Client: The target is GTP cyclohydrolase 1 feedback regulatory protein: MPYILVKGNLAPFVDNPFWKVSVSGLKSEDITQLERFSCEISNQVTVQYYKHPCVILTALEVLGYQVVASTTAGQNEFLWTMRKEFPEPEPDDGKLV

The starting antibody Fv is: VH: DVQLQESGPSLVKPSQTLSLTCSVTGDPSRVTYLSWIRKFPGNRLEYMGYVSDSGYTYYNPSLKSRISITRDTSKNQYYLDLNSVTTEDTATYYCANWNLNYWGQGTLVTVSA VL: DIVLTQSPATLSVTPGNSVSLSCRASQSIEYYLHWYQQKSHESPRLLIKYMLERESGIPSRFSGSGSGTDFTLSINSVETEDFGMYFCQQSESKPRTFGGGTKLEIK

Co-folded model of the target and the binder:
Amino acid sequence: MPYILVKGNLAPFVDNPFWKVSVSGLKSEDITQLERFSCEISNQVTVQYYKHPCVILTALEVLGYQVVASTTAGQNEFLWTMRKEFPEPEPDDGKLV
Amino acid sequence: DVQLQESGPSLVKPSQTLSLTCSVTGDPSRVTYLSWIRKFPGNRLEYMGYVSDSGYTYYNPSLKSRISITRDTSKNQYYLDLNSVTTEDTATYYCANWNLNYWGQGTLVTVSA
Amino acid sequence: DIVLTQSPATLSVTPGNSVSLSCRASQSIEYYLHWYQQKSHESPRLLIKYMLERESGIPSRFSGSGSGTDFTLSINSVETEDFGMYFCQQSESKPRTFGGGTKLEIK
């Protein structure tokens, strides 16, 4: 998949963890390359990080993703749509299940 | 809801390979990465390593080249091999998910002549 | 490897009293510190993740505090089911490492 969805807060939460950034659509290779960041993995494709959104967005840009859209998703909840510049071979997402 | 269960021999002789299986039942989407952890006599816990759903592995440097963690994607089973064991490898072995919030029951493996 | 030192090794308490368990890291781990309970013949149970966040289903009498290198697990009004081993674990640096544990026992 060439797109990933990033959701995070821009005002810090009152207590630690101040930042929660959820990324949907990552492949295992991407998760491995970002393993320096502590994270929780929920579902096969959703990862939650505990760093400022700019840190995570910058790390994703190093992996080849670029922000193509952003919007609010609720109070203190922002969504970034990112796309990878060099498309991967077509994933088997239509064959799973 | 997911259940993890370790299985394998409870007794292994020194210099042999310790081989364990972790079987995952219930919702396997809760187990994207599978970890192995062991608890020594005296309550010391050691994180051994993991395997990802794409086959990427991480091994604790303390185990060097003795450890191998693999999976069978068709069976929802994960495997631990620890080569050249000594009595110091006697421990309770657990499998757990990446978040370490779902653990198997643990299996005691004794290494003795 | 990051070393986590837990103290005391054993803590005796009468049910109904409150206790604090200490975990100290050999270098800063910010807030990437987690707490587990392990009762006899059971697997470890995650209590607190990321220093402050209680895992789903964990009673509110458990709470965490600290920062950087010094961390505390607090249990307000200890209940009889709380006796057992408590471990801290860090996820800032590989490998993940565990503390040596604190045994909470009835006084």

Consultant: All structures and binding effects described here are computed predictions, not laboratory measurements.

Client: Numbering each chain sequentially, what do VH S54->A and VL K94->V do? The serine grazes target S28, and the lysine forms a salt bridge with target E35.

Consultant: The calculation favors this design, which becomes the template. Valine still packs on E35, and VH Y56 gains target S28 and E29. The salt bridge seems dispensable, perhaps because exposed charge pairs gain little over being hydrated.

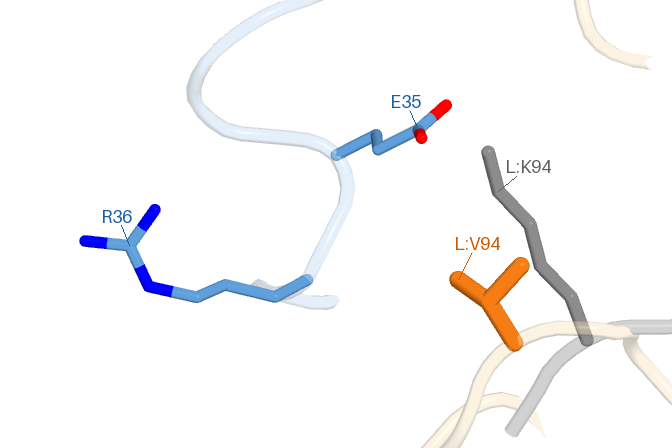
VL K94->V beside target E35 and R36, with the old side chain gray, the new orange and the target blue. In every panel, a dashed line is a polar contact in that particular model; the text follows the consensus of the predictions, so the two can differ.

Client: What about VH Y50->K, VH S52->N and VL Y32->R? The old residues respectively hydrogen-bond to target E35, brush target S28, and contact target S38, Y50 and K51.

Consultant: That combination is disfavored, so the template stays. The lysine pairs with E35 and the asparagine bonds to target T32, but the arginine sits near target K51, which loses its salt bridge with VL E30. Repulsion between positive charges may outweigh the gains.

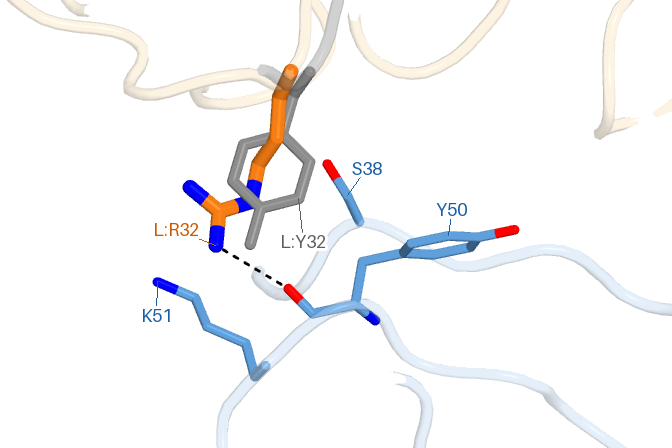
VL Y32->R with target S38, Y50 and K51.

Client: Take VH D53->W, VL Y32->N and VL K49->S. The aspartate bonds to target S28, the tyrosine rests on target S38 and K51, and the lysine pairs with target E40.

Consultant: These are strongly disfavored, and the model cannot place the antibody reliably. Losing a hydrogen bond, an aromatic surface and a salt bridge together may be too much.

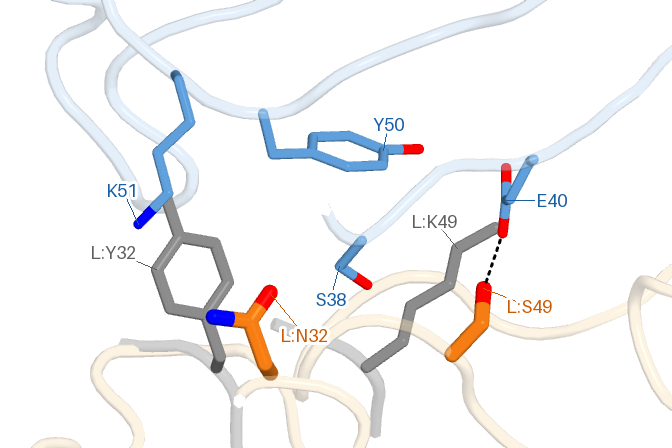
VL Y32->N and VL K49->S with target S38, E40, Y50 and K51.

Client: And VH S29->A, VH N99->L and VL K49->R? The serine skims target N43, the asparagine bonds to the target I41 backbone, and both asparagine and lysine touch target E40.

Consultant: The calculation heavily disfavors them, leaving the binding geometry uncertain. Leucine's side chain cannot hydrogen-bond and may suit this polar spot poorly, though no change is isolated.

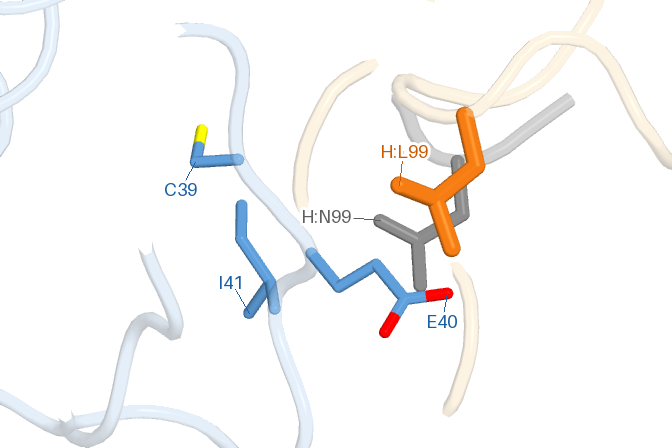
VH N99->L with target C39, E40 and I41.

Client: How about VL Y32->F and VL S91->T? The tyrosine packs on target S38 and K51 and bonds to K51 and the target Y50 backbone; the serine bonds to S38.

Consultant: This pair is strongly favored and forms the new template. Phenylalanine packs on all three target residues, while threonine keeps the S38 bond. VL Y31 gains target F18 and a bond to the target W19 backbone, and VL E92 pairs with K51. Dropping the hydroxyl may let the loop settle more closely, although threonine could contribute too.

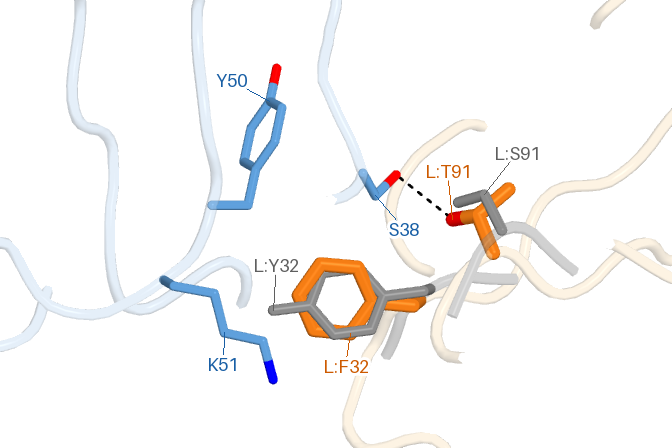
VL Y32->F and VL S91->T with target S38, Y50 and K51.

Client: Consider VH T32->Y, VH S52->Y and VL L52->I. The threonine touches target Q44, the serine grazes target S28 and T32, and the leucine rests on target D15 and N16.

Consultant: They are sharply disfavored, with no dependable complex emerging. The added rings might crowd the interface, but no contacts are available to confirm that.

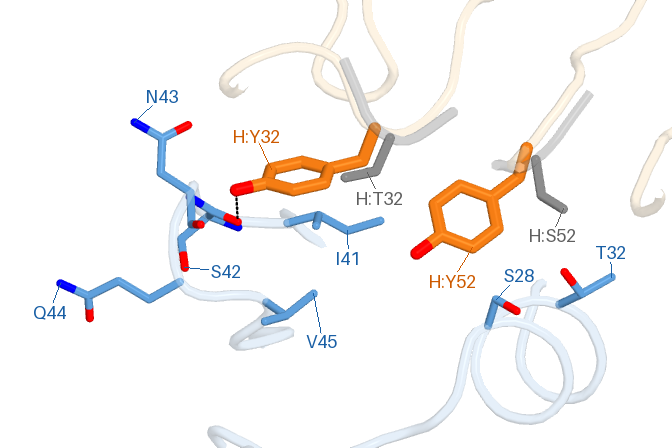
VH T32->Y and VH S52->Y with target S28, T32 and I41 through V45.

Client: What follows from the reversions VH A54->S and VL F32->Y? Alanine brushes target S28; phenylalanine packs on target S38, Y50 and K51.

Consultant: The calculation disfavors them by a wide margin. Tyrosine regains its hydrogen bonds, yet VL Y31 loses target F18 and W19. That suggests phenylalanine matters and VL T91 alone is insufficient, though the serine could share responsibility.

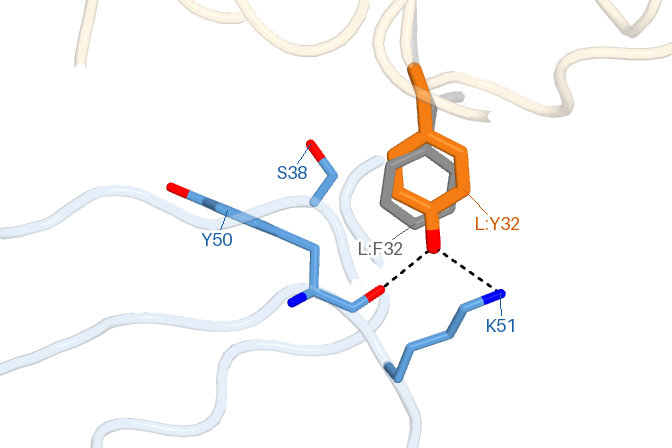
VL F32->Y with target S38, Y50 and K51.

Client: What of VH S29->Y and VL T91->P? The serine lightly touches target Q44, and the threonine hydrogen-bonds to target S38.

Consultant: This design is strongly disfavored. Tyrosine packs on Q44, but proline only rests against S38, and VL Y31 loses its bond to target W19. Proline lacks a hydroxyl and may also distort the loop.

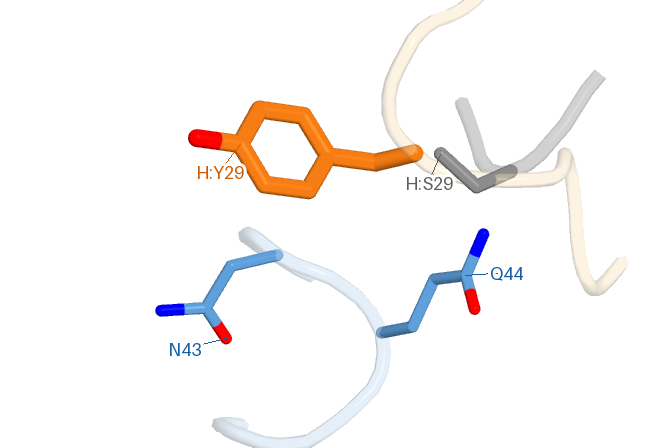
VH S29->Y with target N43 and Q44.

Client: Suppose we make VH A54->P, VH Y56->D and VL F32->M. Alanine grazes target S28, tyrosine covers target S28, E29 and T32, and phenylalanine meets target S38, Y50 and K51.

Consultant: The result is heavily disfavored. Proline packs on S28, aspartate bonds to S28 and the E29 backbone, and methionine keeps the ring's partners, but VL Y31 loses target F18 and W19. Flexible methionine may support that loop poorly, and aspartate puts negative charge near E29.

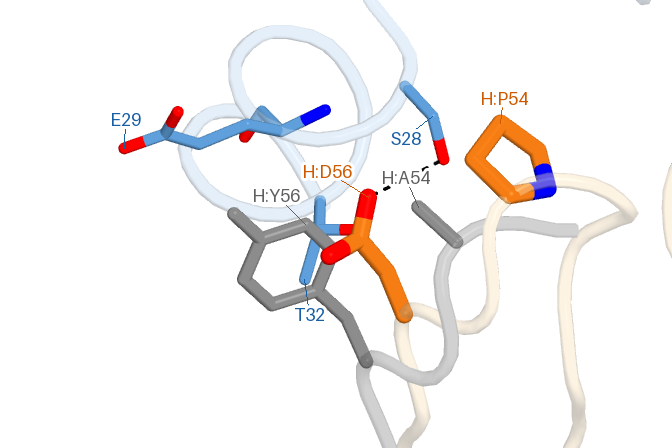
VH Y56->D and VH A54->P with target S28, E29 and T32.

Client: How do VH T32->A, VH Y33->W and VL Y50->L fare? The threonine touches target Q44. VH Y33 packs on target I31 and I41 and bonds to target S28 and T32, while VL Y50 spans target P17, S38, E40 and Y50.

Consultant: The calculation strongly disfavors them. Tryptophan packs without hydrogen bonds, alanine has no stable partner, and leucine abandons S38 and E40. The shrunken contact at VL position 50 is a plausible cause.

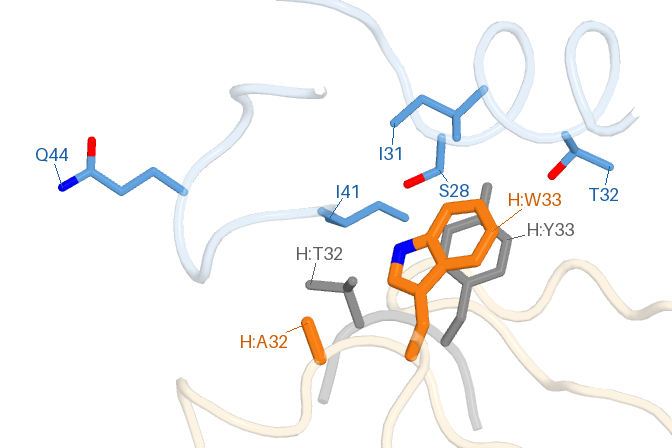
VH Y33->W and VH T32->A with target S28, I31, T32, I41 and Q44.

Client: And VH Y33->F, VH W98->Y and VL V94->M? The tyrosine has those same contacts, tryptophan packs on target C39 and I41 and bonds to the C39 backbone, and valine skims target E35 and R36.

Consultant: These are favored and carried forward as the template. Phenylalanine packs on target S28, I31 and I41. The new tyrosine retains the C39 and I41 packing and bonds to E35, which methionine also touches. The rings seem well matched, a nonpolar one against the isoleucines and a hydroxyl-bearing one beside the glutamate.

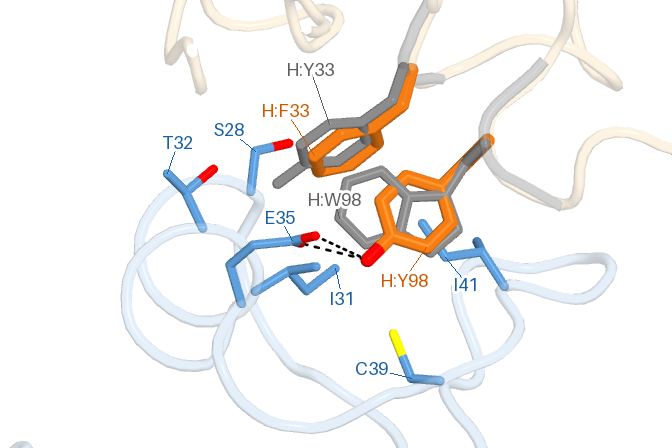
VH Y33->F and VH W98->Y with target S28, I31, T32, E35, C39 and I41.

Client: What happens with VH A54->L, VH Y98->L and VL E92->W? Alanine brushes target S28, tyrosine engages target E35, C39 and I41, and glutamate pairs with target K51.

Consultant: The design is greatly disfavored, and its placement is unreliable. Removing the polar partners of both E35 and K51 could explain that.

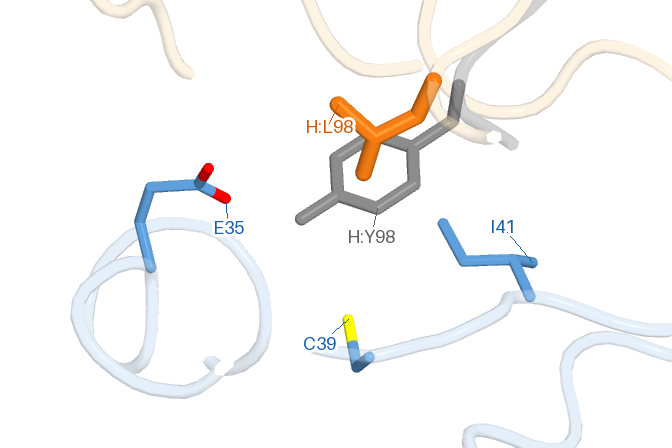
VH Y98->L, overlaid on the template's pose, with target E35, C39 and I41.

Client: Then VH F33->L, VH A54->P and VL L52->E? Phenylalanine lies on target S28, I31 and I41, alanine grazes S28, and leucine touches target N16.

Consultant: The calculation strongly disfavors these and settles on no trustworthy arrangement. Leucine may cover the isoleucines less fully than a ring, though proline or the added charge could also be responsible.

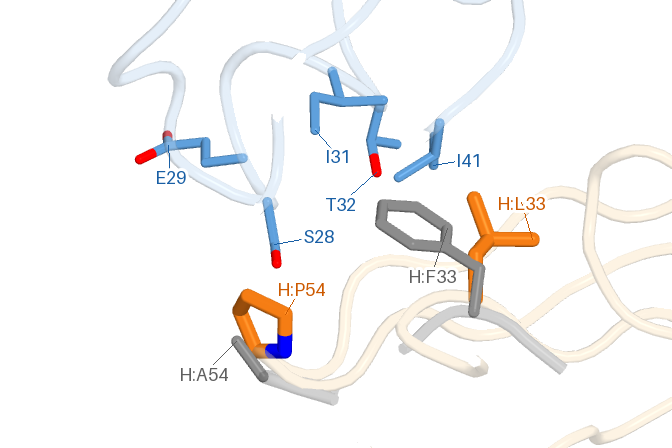
VH F33->L and VH A54->P, overlaid on the template's pose, with target S28, E29, I31, T32 and I41.

Client: What about VH R30->K and VL Y50->R? The arginine skims target N43; the tyrosine packs on target P17, S38, E40 and Y50 and bonds to S38 and the target C39 backbone.

Consultant: They are disfavored by a large margin. Lysine finds no steady partner. The new arginine pairs with E40 and bonds to target Y50, but loses P17, S38 and C39. As with leucine here, tyrosine's broad contact appears hard to replace.

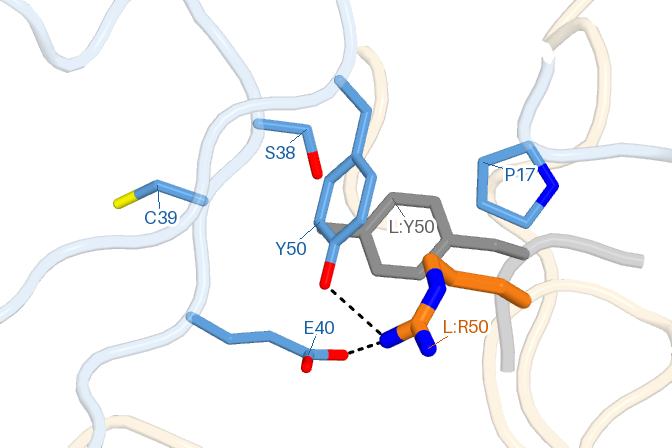
VL Y50->R with target P17, S38, C39, E40 and Y50.

Client: Take VH S52->R and VH Y98->F. Serine brushes target S28, while tyrosine bonds to target E35 and packs on target C39 and I41.

Consultant: This pair is sharply disfavored, with no convincing docking. Phenylalanine cannot make the E35 bond, and arginine may be too bulky, as tyrosine may be at that position.

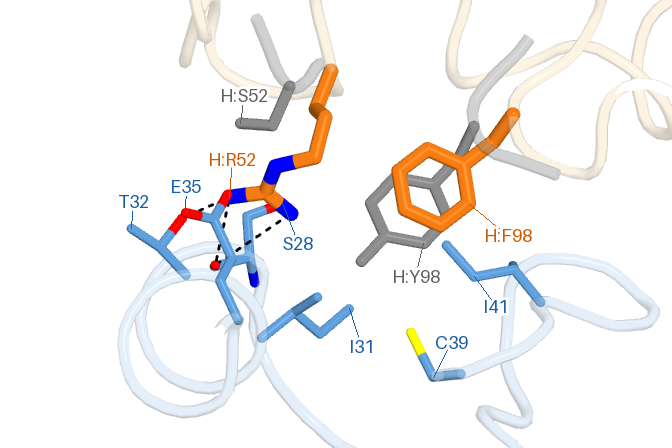
VH Y98->F and VH S52->R with target S28, I31, T32, E35, C39 and I41.

Client: And VH A54->T, VH Y56->N and VL M94->L? Alanine grazes target S28, tyrosine covers target S28, E29 and T32 and bonds to E29, and methionine touches target E35.

Consultant: The calculation favors this design, making it the template. Threonine touches only lightly, asparagine bonds to the E29 backbone while packing on E29 and T32, and leucine reaches both E35 and target R36. Asparagine may succeed by offering aspartate's backbone bond without its charge, though the credit cannot be separated.

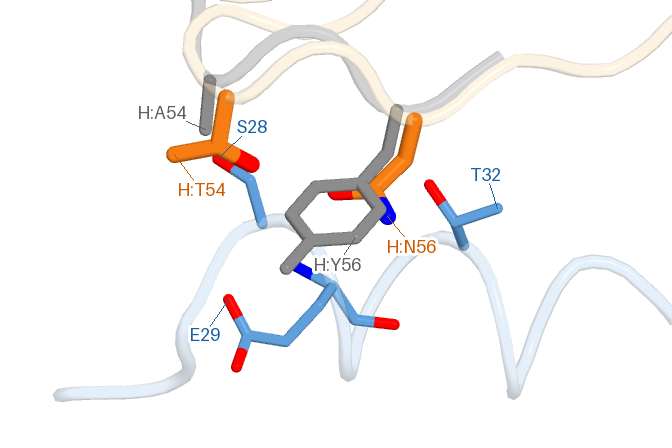
VH Y56->N and VH A54->T with target S28, E29 and T32.

Client: Which design is best overall?

Consultant: That last one, strongly favored over the start, with a confidently predicted interface: VH: DVQLQESGPSLVKPSQTLSLTCSVTGDPSRVTFLSWIRKFPGNRLEYMGYVSDTGNTYYNPSLKSRISITRDTSKNQYYLDLNSVTTEDTATYYCANYNLNYWGQGTLVTVSA VL: DIVLTQSPATLSVTPGNSVSLSCRASQSIEYFLHWYQQKSHESPRLLIKYMLERESGIPSRFSGSGSGTDFTLSINSVETEDFGMYFCQQTESLPRTFGGGTKLEIK

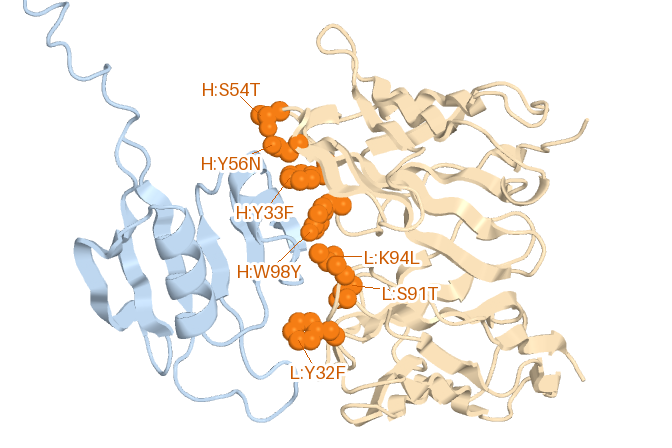
The final complex, with the target pale blue, the binder pale orange and side chains differing from the start as orange spheres.

Client: What does this target want from a binder?

Consultant: The predictions favor an aromatic core: VH F33 on target I31 and I41, VH Y98 reaching target E35, VL F32 against target S38, Y50 and K51, and VL Y31 and VL Y50 along the target's P17 loop. Around it, they favor hydrogen bonds from VH Y50, VH D53, VH N56, VH N99 and VL T91, with nonpolar VL L94 beside E35. The best design also keeps complementary charges: VL K49 for target E40, VL R96 for E35, VL E53 for target K20, and VL E30 and VL E92 for K51.

They argue against positive charge near K51, bulk at VH position 52, proline at VH position 54 or VL position 91, and replacing the core rings with nonaromatic side chains. Because the changes come in groups, each single-position lesson remains an inference.